Reshaping a minibinder against a GTP pyrophosphokinase

The target was a GTP pyrophosphokinase from Anaerofustis, possibly a single domain of the full protein. Its binding site was a largely helical surface mixing oily and charged side chains.

Target sequence: MDINSPMIKKAINLAFNAHEGQTDKGGMAYIMHPFYIESKLNEEDEIITALLHDTLEDSNLTKEDLLNEGFSTDIIEAIDTLTKKQDDYFDYIYKVKKNDLARKIKLLDLKHNMDLTRLEKITNKDIKRNERYKKAIEILNGDYK

The starting minibinder, 77 residues long: MKLTESDKRFFRAILLGLEVNGRITEEQAEAIARQFFPYENGDFDLDDLLSFFPEENRAEFKELMKAFFKYVEKENQ

The binder's first helix lay along the target's Ile12, Phe16, Phe35 and Ser39, and its fourth helix crossed the target's Met28, Met32 and Tyr36. In each round, a script made one or more swaps in the working design, the best binder so far. All structures and binding effects here were computed, and none were measured.

The first round put valine in place of Ile14, phenylalanine in place of Arg23, isoleucine in place of Leu64 and alanine in place of Glu75. Together, these likely disfavored complex formation. The shorter Val14 no longer reached the target's Phe35, and Ile64 stayed marginal. Phe23, in a loop, traded a salt bridge with the target's Glu20 for packing on its Phe16, while Ala75 gave up a hydrogen bond to the target's Tyr36 and a salt bridge with its Lys40. Any of these losses could have mattered, and the set was dropped.

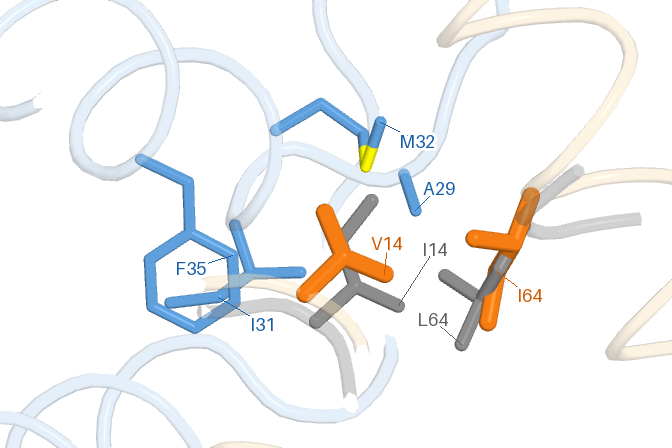
Valine in place of Ile14 and isoleucine in place of Leu64, with old side chains gray, new ones orange, and target residues, including Met32 and Phe35, blue. Dashes in these pictures mark polar contacts in a single prediction; only those that persist from model to model count as bonds in the text.

Next came leucine in place of Glu60, arginine in place of Lys70 and glutamine in place of Glu75, all on the fourth helix. They left predicted affinity about unchanged. Leu60 settled against the target's Phe16, and Arg70 rested on its Met28 as lysine had. Uncharged Gln75 left the target's Tyr36 and Lys40 to hydrogen-bond with its Asp115. Gains and losses may have cancelled, and none of the swaps was kept.

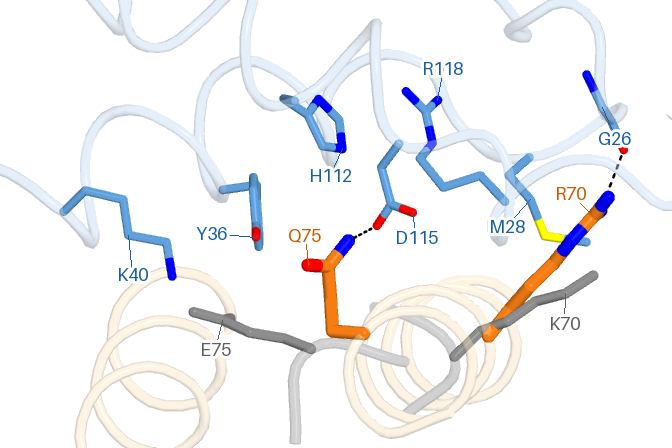
Glutamine in place of Glu75 and arginine in place of Lys70, near the target's Met28, Tyr36, Lys40 and Asp115.

A variant with leucine in place of Phe68 was then built from the working design. It was predicted to be much the weaker binder, and no reliable pose emerged. Phe68 had only grazed the target's Met32, so its contacts did not explain the drop. Perhaps the ring supported the binder's own fold.

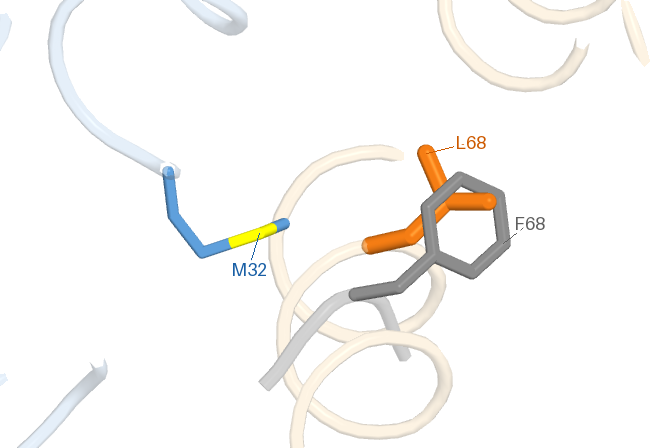
Leucine in place of Phe68, beside the target's Met32.

With glutamate in place of Phe68, one would expect the binder to hold the target far more weakly than the working design did. Again the pose was uncertain. A charge would be costly in an oily spot, but since leucine had also fared badly, the ring's size or shape seemed the likelier need. Phe68 stayed.

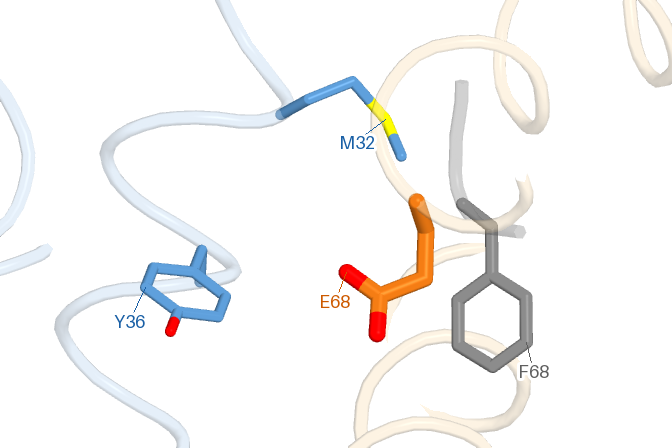
Glutamate in place of Phe68, with the variant laid onto the earlier design's pose near the target's Met32 and Tyr36.

On the first helix, asparagine in place of Arg9, leucine in place of Phe10, and tyrosines in place of Gly17 and Val20 likely disfavored complex formation heavily. No dependable pose was found, and the variant was set aside. Arg9 had hydrogen-bonded to the backbone of the target's Ser39, Phe10 had covered its Met32, Phe35 and Tyr36, and Val20 had met its Asn13. Shortening the first two while adding bulky rings farther along may have spoiled the helix's fit.

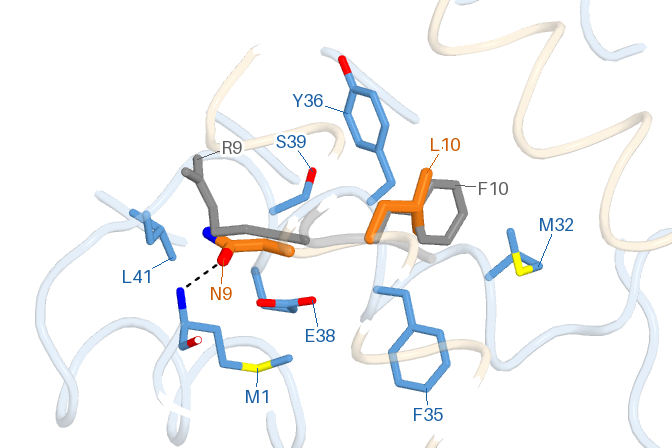
Asparagine in place of Arg9 and leucine in place of Phe10, by the target's Met32, Phe35, Tyr36 and Ser39.

Here is what arginine in place of Lys74 did: it kept predicted affinity about level. Like lysine, it leaned on the target's Arg118. It added a salt bridge with the target's Asp115, but also brought its positive charge close to that of Arg118. Attraction and repulsion plausibly offset each other, and the working design kept its lysine.

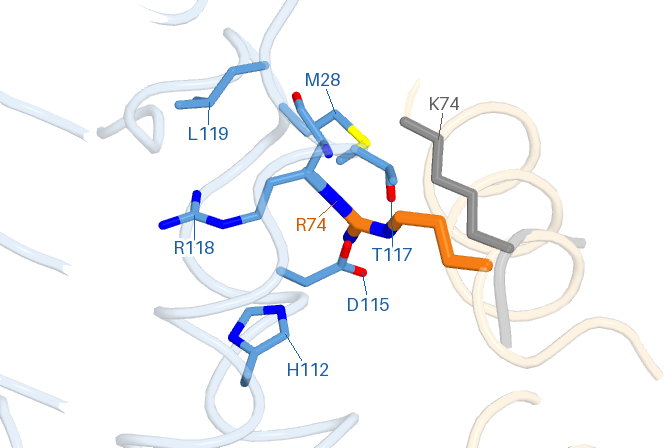
Arginine in place of Lys74, near the target's Asp115 and Arg118.

The next variant carried tyrosine in place of Ser6, leucine in place of Gly17 and tryptophan in place of Ala67. It was by far the weaker binder in the predictions, had no trustworthy pose and was discarded. Ser6 had sat against the target's Ser39, Gly17 near its Ile12 and Phe16, and Ala67 against its Met28 and Met32. Small residues let helices approach a surface closely, so crowding was a reasonable suspect, though no single swap could be blamed.

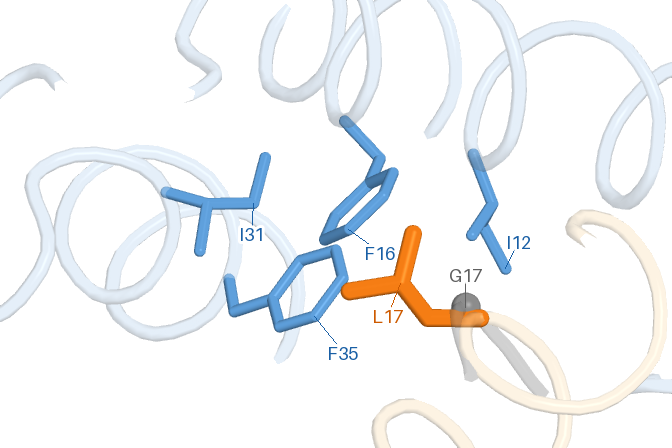
Leucine in place of Gly17, among the target's Ile12, Phe16, Ile31 and Phe35.

With methionine in place of Phe10, one would expect tighter binding than from the working design. Met10 still lay on the target's Phe35 and Tyr36 but let go of its Met32. The gains appeared next door, where the binder's Arg9 formed a salt bridge with the target's Glu38 and hydrogen bonds to the backbone of its Glu38 and Leu41. A flexible, unbranched side chain may have let the helix settle better than a rigid ring had. This variant became the working design.

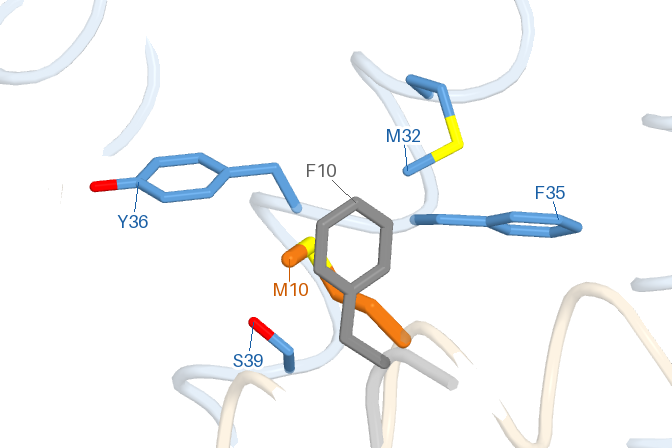
Methionine in place of Phe10, by the target's Met32, Phe35, Tyr36 and Ser39.

Tyrosine in place of Leu16, valine in place of Leu18, methionine in place of Arg23 and aspartate in place of Lys74 likely disfavored complex formation. Tyr16 and Val18 kept their predecessors' partners, so the clearer changes were electrostatic. Met23 lay on the target's Phe16 but could not pair with its Glu20. Lys74 had by now formed a salt bridge with the target's Asp115, and aspartate put a like charge there instead. The binder's Arg9 also lost its bridge to the target's Glu38. The set was not kept.

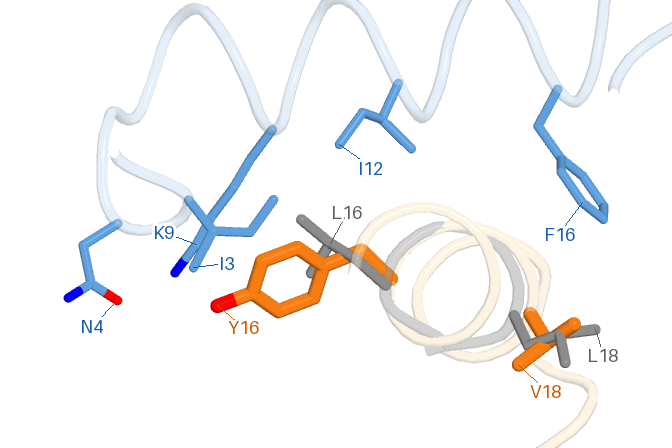
Tyrosine in place of Leu16 and valine in place of Leu18, near the target's Ile3, Lys9, Ile12 and Phe16.

Glutamine in place of Leu16, tried alone, lowered predicted affinity. Leucine had nestled against the target's Ile3, Ile12 and Lys9, whose long stem is itself oily. Glutamine held on to Ile12 and found a hydrogen bond to the target's Asn4, apparently too little to repay the lost packing. Leu16 remained.

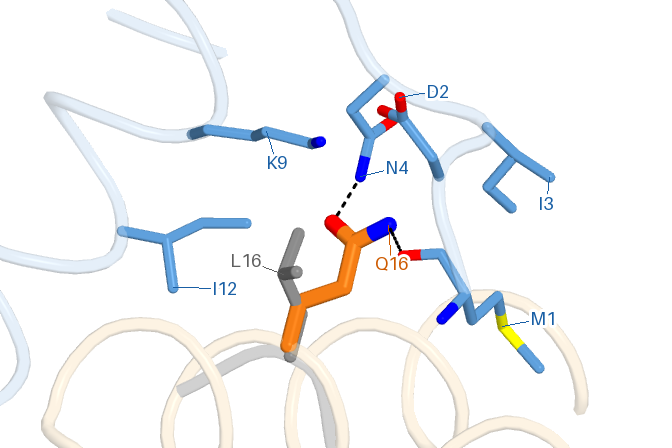
Glutamine in place of Leu16, near the target's Ile3, Asn4, Lys9 and Ile12.

A variant with alanine in place of Gly17, isoleucine in place of Val20 and glutamine in place of Lys74 followed. It was predicted to be the stronger binder. Ala17 pressed on the target's Phe16, which glycine had only brushed, and alanine also tends to steady a helix. Ile20 stayed on the target's Asn13, while neutral Gln74 gave up the bridge to its Asp115 and rested on its Arg118. The binder's Met10 also reached the target's Met32. The credit could not be divided, and all three swaps joined the working design.

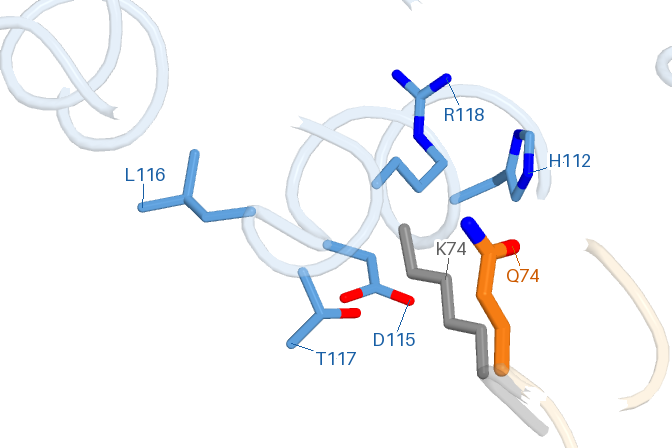
Glutamine in place of Lys74, beside the target's Asp115 and Arg118.

Given isoleucine in place of Met10, aspartate in place of Asn21 and phenylalanine in place of Lys66, one would expect weaker binding. Ile10 kept methionine's partners, and Phe66 lay on the target's Met28 as lysine had. The conspicuous loss was at position 21. Asparagine had hydrogen-bonded to the target's Asn13 and Asn17 and packed against its Phe16, whereas aspartate, which lacks the amide's hydrogen-bond donor, hardly met them. That may have driven the decline, and the swaps were dropped.

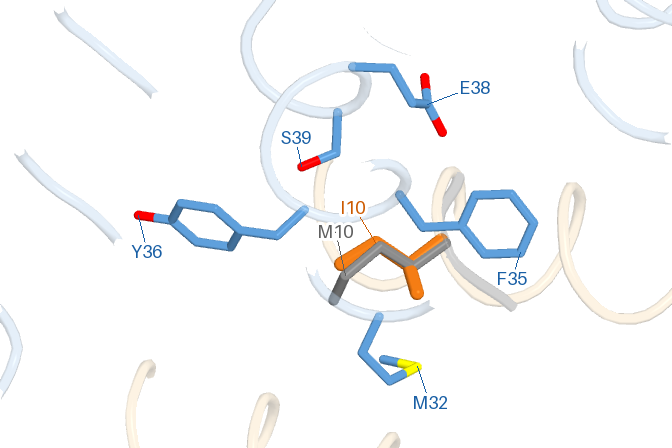
Isoleucine in place of Met10, by the target's Met32, Phe35, Tyr36 and Ser39.

Phenylalanine in place of Lys70 likely left complex formation about unaffected. The ring lay against the target's Met28 and Arg118, where lysine had only skimmed Met28, but the binder's Glu75 lost its hydrogen bond to the target's Tyr36. The added packing seemed to bring no net benefit, so Lys70 stayed.

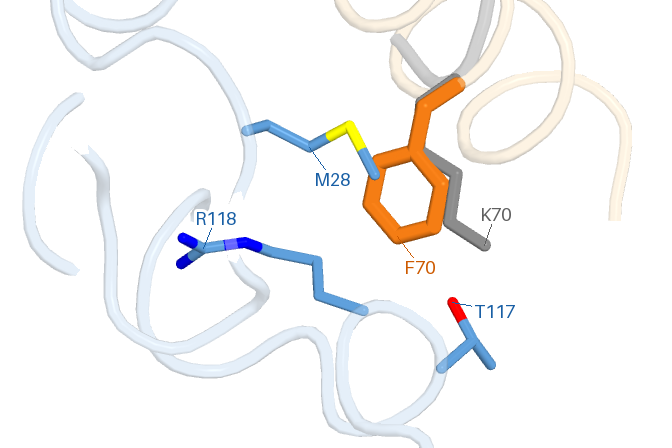
Phenylalanine in place of Lys70, near the target's Met28, Thr117 and Arg118.

Then came threonines in place of Ala13 and Ile14, isoleucine in place of Gln35 and aspartate in place of Glu75. These raised predicted affinity. Threonine offers both a methyl and a hydroxyl, and Thr13 kept alanine's contact with the target's Phe35 while adding packing on its Ile12 and a hydrogen bond to its Glu38. Thr14 kept the target's Phe35 but lost its Met32, and Asp75 preserved glutamate's links to its Tyr36 and Lys40. Position 35, on the binder's second helix, made no lasting contact either way. Thr13 was a plausible contributor, though untested alone, and all four swaps were carried forward.

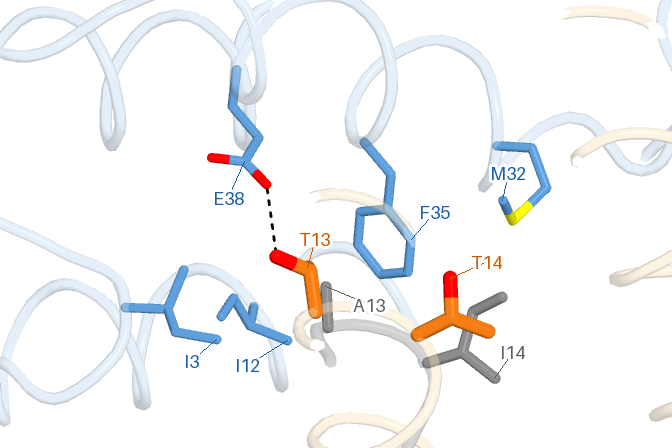
Threonines in place of Ala13 and Ile14, near the target's Ile12, Met32, Phe35 and Glu38.

Another variant had aspartate in place of Arg12, tryptophan in place of Leu64 and leucine in place of Asp75. It was modelled as much the weaker binder. Position 12 stayed peripheral, and Trp64 met the target's Met32 as leucine had. Leu75 packed against the target's Tyr36, His112 and Leu116 but forfeited the hydrogen bond and salt bridge. Glutamine had shed those links without net harm in an earlier set, so tryptophan's bulk or the charge reversal at 12 may also have mattered. The working design stood.

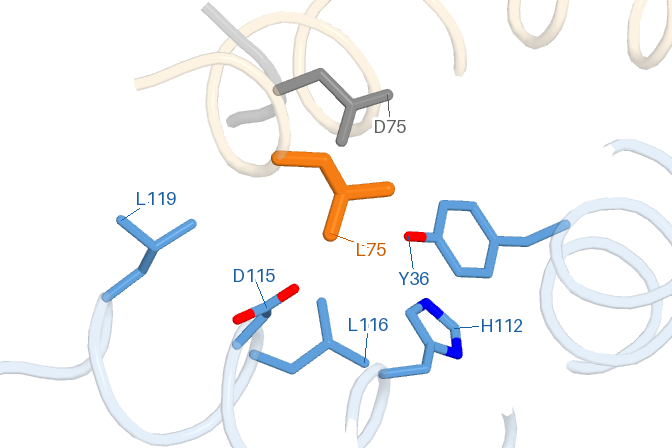
Leucine in place of Asp75, with the old binder laid onto the new pose near the target's Tyr36, His112 and Leu116.

With glycine in place of Ala17, histidine in place of Tyr71 and asparagine in place of Gln74, one would expect far weaker binding. Each side chain shrank, and each lost something. Gly17 gave up packing on the target's Phe16 and Phe35. His71 kept the target's Tyr36 and His112 but lost its Met32 and a hydrogen bond to its Asp24. Asn74 fell short of the target's Asp115, to which Gln74 had by then been hydrogen-bonding. None was kept.

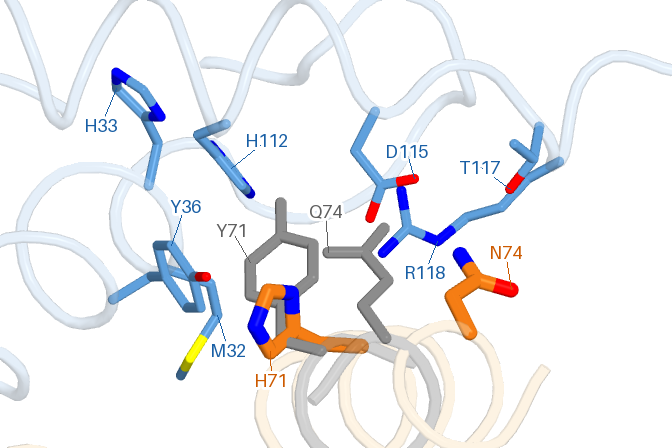
Histidine in place of Tyr71 and asparagine in place of Gln74, near the target's Met32, Tyr36, His112 and Asp115.

Leucine in place of Arg12, serine in place of Glu63, leucine in place of Lys66 and phenylalanine in place of Ala67 likely disfavored complex formation strongly. Positions 12 and 63 had little contact to lose, and Leu66 stayed on the target's Met28. Phe67, though larger than alanine, touched only Met28 and lost the target's Met32, while the binder's Lys70 came away from the target's Met28 and Thr117. The ring may have wedged the fourth helix outward. This set was also dropped.

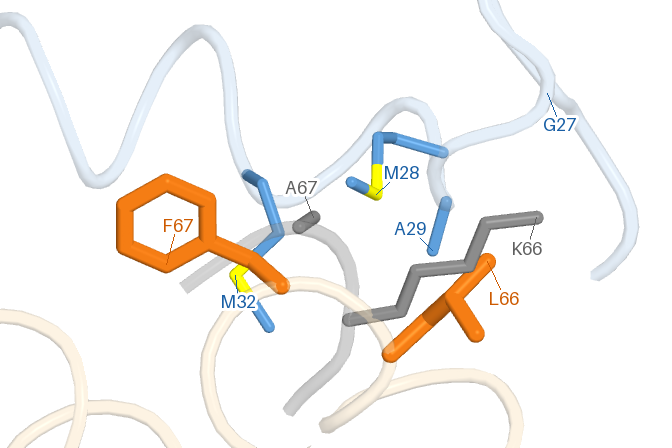
Phenylalanine in place of Ala67 and leucine in place of Lys66, by the target's Met28, Ala29 and Met32.

The best design overall combined Met10, Thr13, Thr14, Ala17, Ile20, Ile35, Gln74 and Asp75. It was predicted to bind far better than the starting design, with a confidently modelled interface.

Final sequence: MKLTESDKRMFRTTLLALEINGRITEEQAEAIARIFFPYENGDFDLDDLLSFFPEENRAEFKELMKAFFKYVEQDNQ

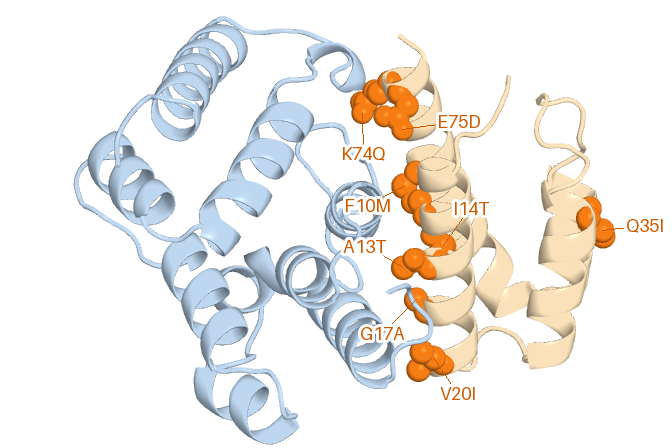
The whole final complex, with the target pale blue, the binder pale orange, and side chains that differ from the start as orange spheres.

The predictions favored a close fit to the target's oily Ile12, Phe16, Met28, Met32, Phe35 and Tyr36. On the binder, that meant flexible methionine at 10, leucine at 16 and aromatic rings at 68 and 71. Small residues suited 13, 14, 17 and 67, though that evidence came from combined swaps.

Around this core, the favored design matched polar partners: the binder's Arg9 and Thr13 with the target's Glu38, Asn21 with its Asn13 and Asn17, Arg23 with its Glu20, Gln74 with its Asp115, and an acid at 75 with its Tyr36 and Lys40. Position 70 tolerated several side chains. The predictions argued most directly against replacing Phe68 or making position 16 a glutamine, and more tentatively against bulk at 17 or 67 and negative charge at 21 or 74.